The target is a probable subtilase-type protease inhibitor.

Target sequence: MLRRSAAISAATLLCLAGAAGTAEAGSTSLYAPSAVVLSVGKGTDSGAFTVLRAATLSCMPGPSGTHPAPKAACAELKAGFAGGGFEGLLASPNPDRACPQHFDPVTVTLDGVWEGTRTSWQYTFSNACVMGVTLNGGEAFAF

Starting nanobody, numbered sequentially along its chain: QVQLQESGGGLVQPGGSLRLSCAASGTTISDNLMGWYRQAPGKERELVASISFFGFIRYAESVEGRFTISRDNVKNTLYLQMNSLKPEDTAMYYCRDWDTDSWGQGTQVTVSS

Modelled complex:
Amino acid sequence: MLRRSAAISAATLLCLAGAAGTAEAGSTSLYAPSAVVLSVGKGTDSGAFTVLRAATLSCMPGPSGTHPAPKAACAELKAGFAGGGFEGLLASPNPDRACPQHFDPVTVTLDGVWEGTRTSWQYTFSNACVMGVTLNGGEAFAF
Amino acid sequence: QVQLQESGGGLVQPGGSLRLSCAASGTTISDNLMGWYRQAPGKERELVASISFFGFIRYAESVEGRFTISRDNVKNTLYLQMNSLKPEDTAMYYCRDWDTDSWGQGTQVTVSS
Repeated sequence: MLRRSAAISAATLLCLAGAAGTAEAGSTSLYAPSAVVLSVGKGTDSGAFTVLRAATLSCMPGPSGTHPAPKAACAELKAGFAGGGFEGLLASPNPDRACPQHFDPVTVTLDGVWEGTRTSWQYTFSNACVMGVTLNGGEAFAF
Repeated sequence: QVQLQESGGGLVQPGGSLRLSCAASGTTISDNLMGWYRQAPGKERELVASISFFGFIRYAESVEGRFTISRDNVKNTLYLQMNSLKPEDTAMYYCRDWDTDSWGQGTQVTVSS
């Protein structure tokens, strides 16, 4: 079982810093911001973790960012978001591929704001093959 | 200085096969997000296939099941195996290195009876 851990706190508070609590009264859906930093690296959340790849992704406003495919990544994140996290990205692993069982962990992280809420999510795979099988051709971390 | 050199294009009949190669220098393709794009006359350049740092492979819907991207890290070369070619696959094919924002010069693929 892989564990969630505290992600890098990169708080980008776009609309939530609306000073006149007036903005919170009606502006929740149309432009609630969704802007994150995605990373992939070696190690675990509780051990030595070295980020090897990172991309910025803005989905609202957007899609934009340094991510190589912002539109597809944003669609995937929207579909995979539930219960304050992105476990939906893990829901459809490739059933036809087996992986070696060696432990060379790879961790993906997502940190920022999602639909107006400060969001931090990560997941550790036992190795890169398991990551590929579990994410099953997904766009979000394909960089 | 990054250089990407495509080869392997040509004229084939529908249903035929080609293998494109992209030899890279000045960069290590196993460290980078690499891919193939194509551009048909009068159309925008479109992604055909990509392979990420960790080996994630993506294909355009129009080529999935027919094309296979691969890389040889010893030769520092990216490949595109194209099977069951159709006239709509006719285009100039480009190798791209996203990490260095580099493009090759392209190799022409023409599928015609």

Every structure and outcome here reflects a computational prediction, not a laboratory measurement.

## Round 1: Phe54 and Asp99

The edits are p.Phe54Tyr+p.Asp99Arg. The binder's Phe54, in CDR2, packs against target Val40, Lys42, Leu52, Val106, Ala128 and Met131, while Asp99, in CDR3, forms a salt bridge with target Arg53.

The pair ranks far worse than the starting design, and no reliable pose emerges. A hydroxyl in mostly nonpolar surroundings could be costly, as could a positive charge facing Arg53, but their effects cannot be separated.

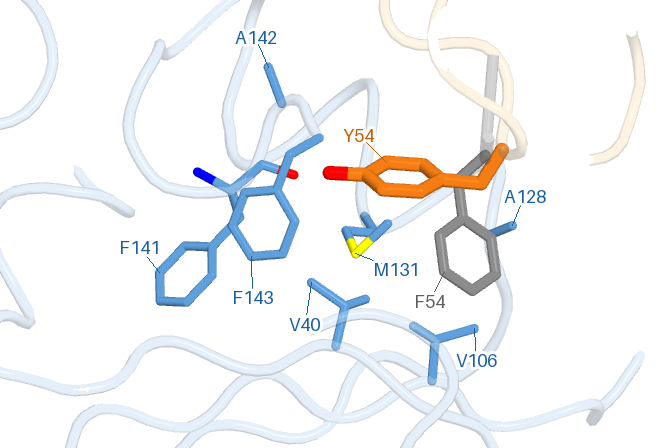
Edit p.Phe54Tyr overlaid on the earlier pose near target Val40, Val106 and Met131, with the old side chain gray, the new orange and target residues blue. In every panel, a dashed line is a polar contact in that particular model; the text follows the consensus of the predictions, so the two can differ.

## Round 2: Arg58

The starting design remains the incumbent. Its CDR2 residue Arg58, changed by p.Arg58Glu, lies against target Glu139 and forms a salt bridge with it.

The calculation strongly disfavors the variant and cannot place it confidently. Charge reversal probably turns attraction to Glu139 into repulsion.

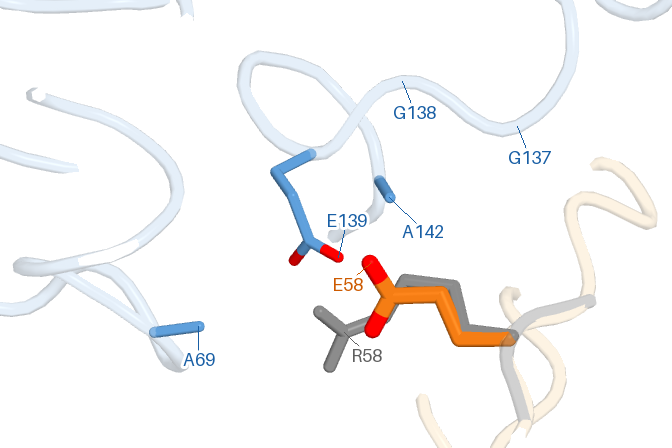
Edit p.Arg58Glu overlaid on the earlier pose beside target Glu139 and Ala142.

## Round 3: Arg58

With p.Arg58Asn, a short, neutral amide replaces the same partner of target Glu139.

This scores below the incumbent, with an uncertain pose. Asparagine avoids repulsion, which may explain the milder setback, but seems to offer little in exchange for the salt bridge.

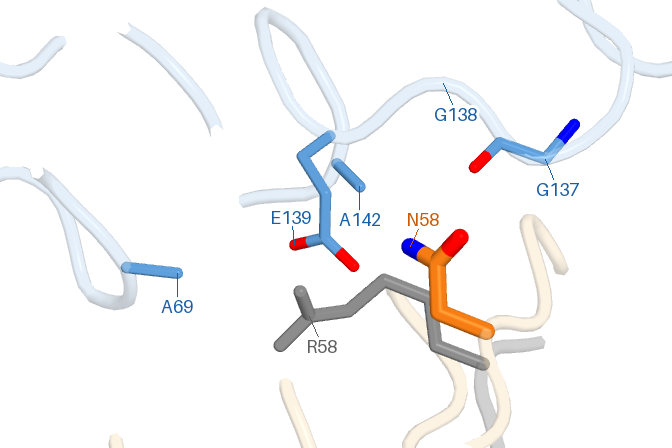
Edit p.Arg58Asn with target Ala69, Glu139 and Ala142.

## Round 4: Phe53

The edit p.Phe53Tyr adds a hydroxyl to a CDR2 ring that rests on target strand residues Leu52 and Arg53.

The variant ranks about level with the incumbent and is not carried forward. The pose shifts, yet tyrosine touches the same two residues, suggesting that the ring does the work and the hydroxyl is merely tolerated.

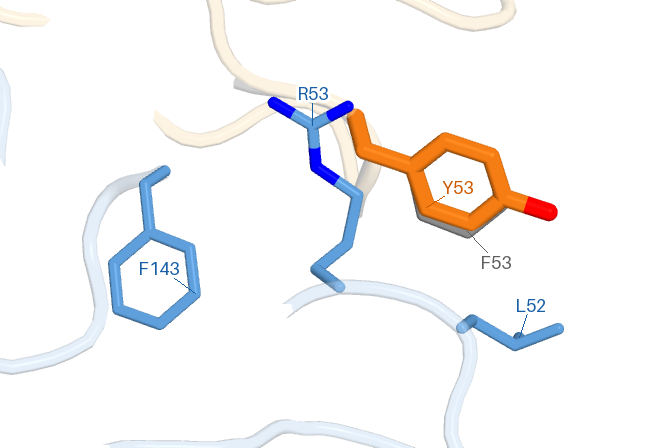
Edit p.Phe53Tyr with target Leu52, Arg53 and Phe143.

## Round 5: Asp31

In CDR1, p.Asp31Trp replaces a residue that makes a backbone hydrogen bond to target Arg53.

The design ranks worse and lacks a dependable pose. A backbone bond need not require a particular side chain, so the cause may be added bulk or lost negative charge.

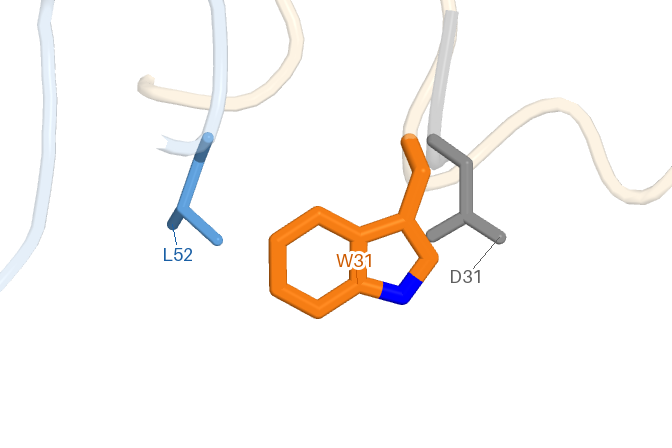
Edit p.Asp31Trp overlaid on the earlier pose near target Leu52.

## Round 6: Trp98

The edit p.Trp98Phe shrinks the CDR3 aromatic that packs against Pro68 in a target loop.

Phenylalanine is disfavored by the calculation, and the binder's placement becomes uncertain. Proline stacks well on aromatic faces, and the broader indole plausibly covers it better.

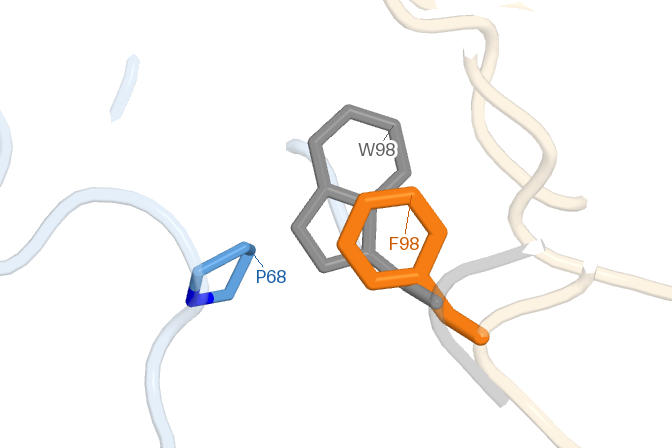
Edit p.Trp98Phe with target Pro68.

## Round 7: Asp31 and Phe53

Together, p.Asp31Gly+p.Phe53Leu alter the binder's backbone hydrogen-bond partner for target Arg53 and its ring on target Leu52 and Arg53.

The result scores far below the incumbent, without a trustworthy pose. Glycine may loosen CDR1, and leucine lacks a flat face to lay against arginine. Either could be responsible.

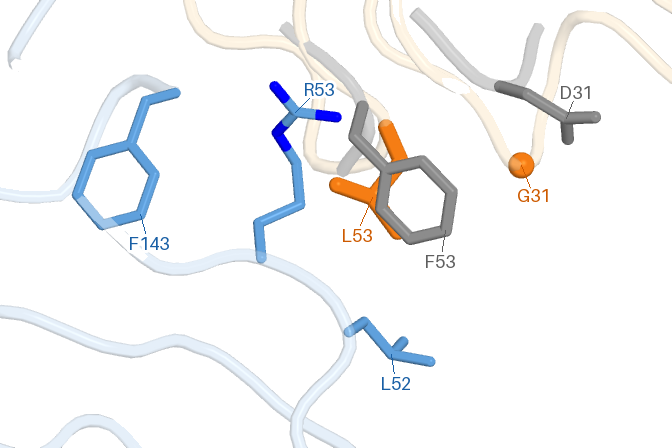
Edits p.Asp31Gly+p.Phe53Leu with target Leu52, Arg53 and Phe143.

## Round 8: Asp31 and Phe53

The edits p.Asp31Ser+p.Phe53Ile put a small polar residue and a branched hydrocarbon at those same contacts with target Leu52 and Arg53.

This combination ranks worse, though by less than the previous pair, and its pose is unresolved. Both pairs remove a negative charge and a ring near Arg53, and neither reveals which loss matters more.

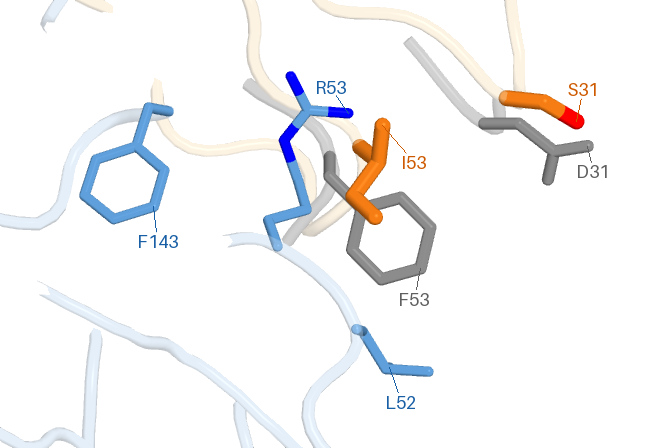
Edits p.Asp31Ser+p.Phe53Ile with target Leu52, Arg53 and Phe143.

## Round 9: Leu33

The edit p.Leu33Trp enlarges a CDR1 side chain that packs against target Pro68.

It is heavily disfavored by the calculation, which finds no convincing pose. The binder's Trp98 already touches this proline, and there may be no room for another indole.

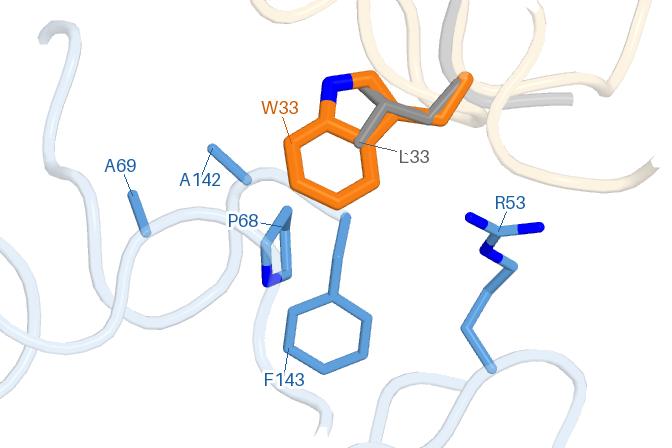
Edit p.Leu33Trp overlaid on the earlier pose near target Pro68 and Phe143.

## Round 10: Leu33

With p.Leu33Asn, the same contact with target Pro68 passes to a polar residue of roughly similar shape.

Asparagine also ranks far worse, with no settled pose. Taken with tryptophan, this suggests that the position needs both moderate size and a nonpolar surface.

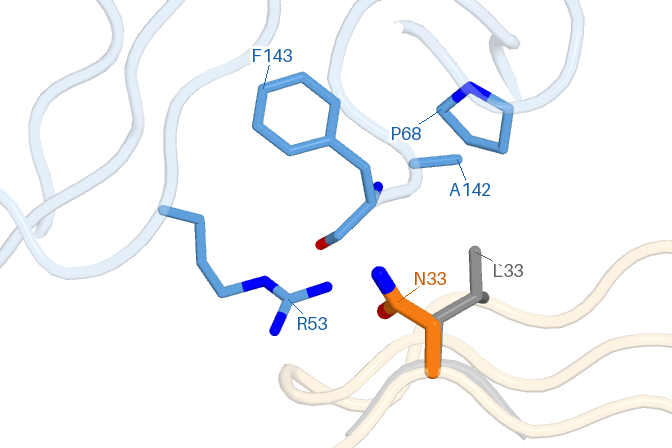
Edit p.Leu33Asn overlaid on the earlier pose near target Pro68 and Phe143.

## Round 11: Gly55 and Phe56

The edits p.Gly55Ala+p.Phe56Leu fall in CDR2. Gly55 has no persistent target contact, whereas Phe56 packs against target helix residues Met131, Gly132 and Leu135 and loop residues Phe141 and Ala142.

The pair scores above the starting design and becomes the incumbent. Leu56 keeps only Met131, Phe141 and Ala142, Ala55 still makes no lasting contact, and binder Arg58 gains packing against target Gly137. Leucine may fit more comfortably, or alanine may stiffen the loop; neither can be credited alone.

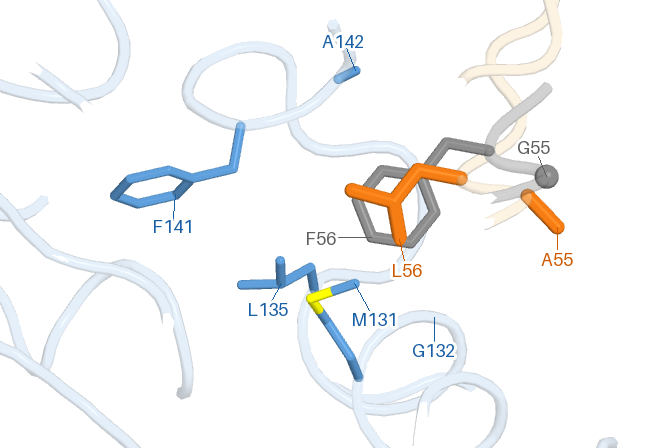
Edits p.Gly55Ala+p.Phe56Leu with target Met131, Leu135, Phe141 and Ala142.

## Round 12: Leu56

On the new incumbent, p.Leu56Trp changes the side chain touching target Met131, Phe141 and Ala142.

The variant falls far below the incumbent and cannot be positioned reliably. A site that accepts phenylalanine and leucine is probably too tight for tryptophan.

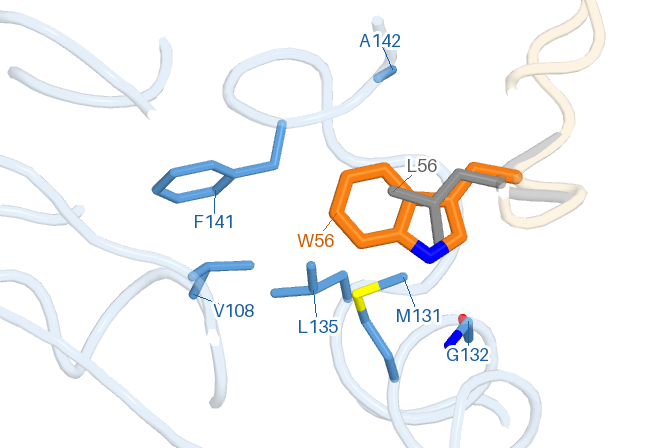
Edit p.Leu56Trp with target Met131, Leu135, Phe141 and Ala142.

## Round 13: Phe53

The edit p.Phe53Gln swaps the binder's ring on target Leu52 and Arg53 for a flexible amide.

Glutamine ranks far worse and yields no credible pose. Since only tyrosine has matched phenylalanine here, an aromatic face likely matters, covering the leucine and perhaps stacking with the arginine.

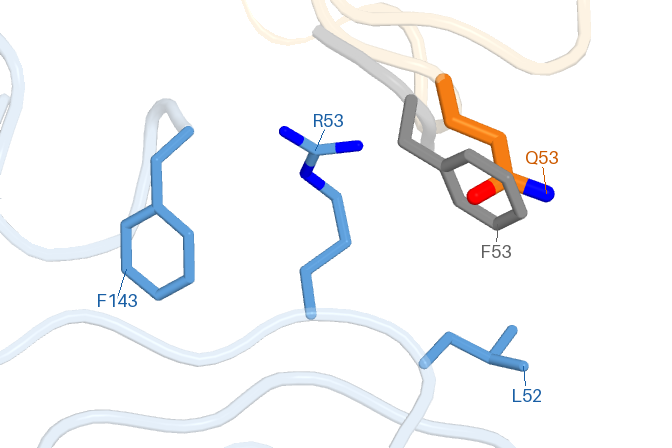
Edit p.Phe53Gln with target Leu52, Arg53 and Phe143.

## Round 14: Arg58

Next comes p.Arg58Ile. In the incumbent, Arg58 packs against target Gly137, Glu139 and Ala142, hydrogen-bonds to the Gly137 backbone and retains its salt bridge with Glu139.

The calculation favors isoleucine, and this design becomes the incumbent. Ile58 packs against target Ala69, Glu139 and Ala142. Arginine's polar bonds are gone, as is binder Asp31's backbone bond to target Arg53. Nonpolar packing against the alanines apparently outweighs these losses, compensation that glutamate and asparagine, tested on the starting design, are poorly suited to provide.

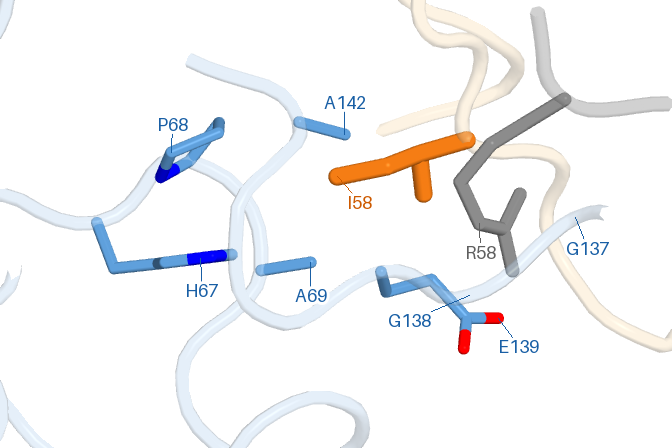
Edit p.Arg58Ile with target Pro68, Ala69, Glu139 and Ala142.

## Round 15: Tyr59

The edit p.Tyr59Leu replaces a CDR2 residue that only grazes target Glu139.

Leucine ranks better and is kept. Its contact with Glu139 is just as marginal, so the contacts do not explain the gain.

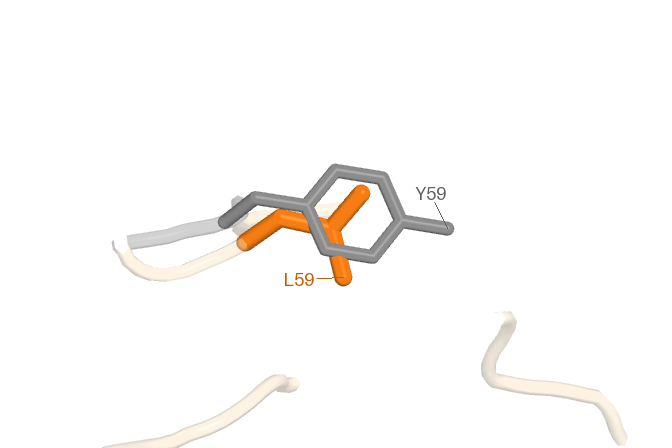
Edit p.Tyr59Leu, with no target residue close enough to be drawn.

## The resulting design

The best design overall carries p.Gly55Ala+p.Phe56Leu+p.Arg58Ile+p.Tyr59Leu and ranks far better than the start.

Final sequence: QVQLQESGGGLVQPGGSLRLSCAASGTTISDNLMGWYRQAPGKERELVASISFFALIILAESVEGRFTISRDNVKNTLYLQMNSLKPEDTAMYYCRDWDTDSWGQGTQVTVSS

In its confidently predicted interface, binder Asp31 again makes its backbone bond to target Arg53. Binder Ile58 also reaches target Pro68, Leu33 touches Pro68 and Phe143, and Ser52 packs against Ala142 and Phe143.

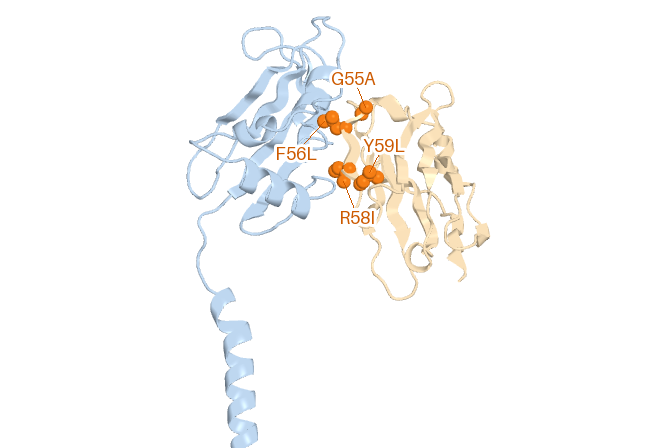
The final complex, with the target pale blue, the binder pale orange and side chains that differ from the start as orange spheres.

## What this target wants

The predictions favor a largely nonpolar interface led by CDR2. They favor phenylalanine or tyrosine at binder position 53, against target Leu52 and Arg53, and isoleucine at 58, against target Ala69 and Ala142, even at the price of a salt bridge. Leu56, together with Ala55, suits the patch around target Met131 and Phe141. Leu59 is preferred for reasons that remain unclear.

Target Pro68 is best served by binder Leu33 and Trp98, and target Arg53 by binder Asp31 and Asp99. Binder Phe54 stays against target Val40, Leu52, Val106 and Met131, although it and Asp99 were tested only together.

The calculations argue against tryptophan at binder positions 31, 33 and 56, a smaller ring at 98, and the polar replacements Asn33, Gln53 and Asn58. They also strongly disfavor a negative charge at 58, facing target Glu139.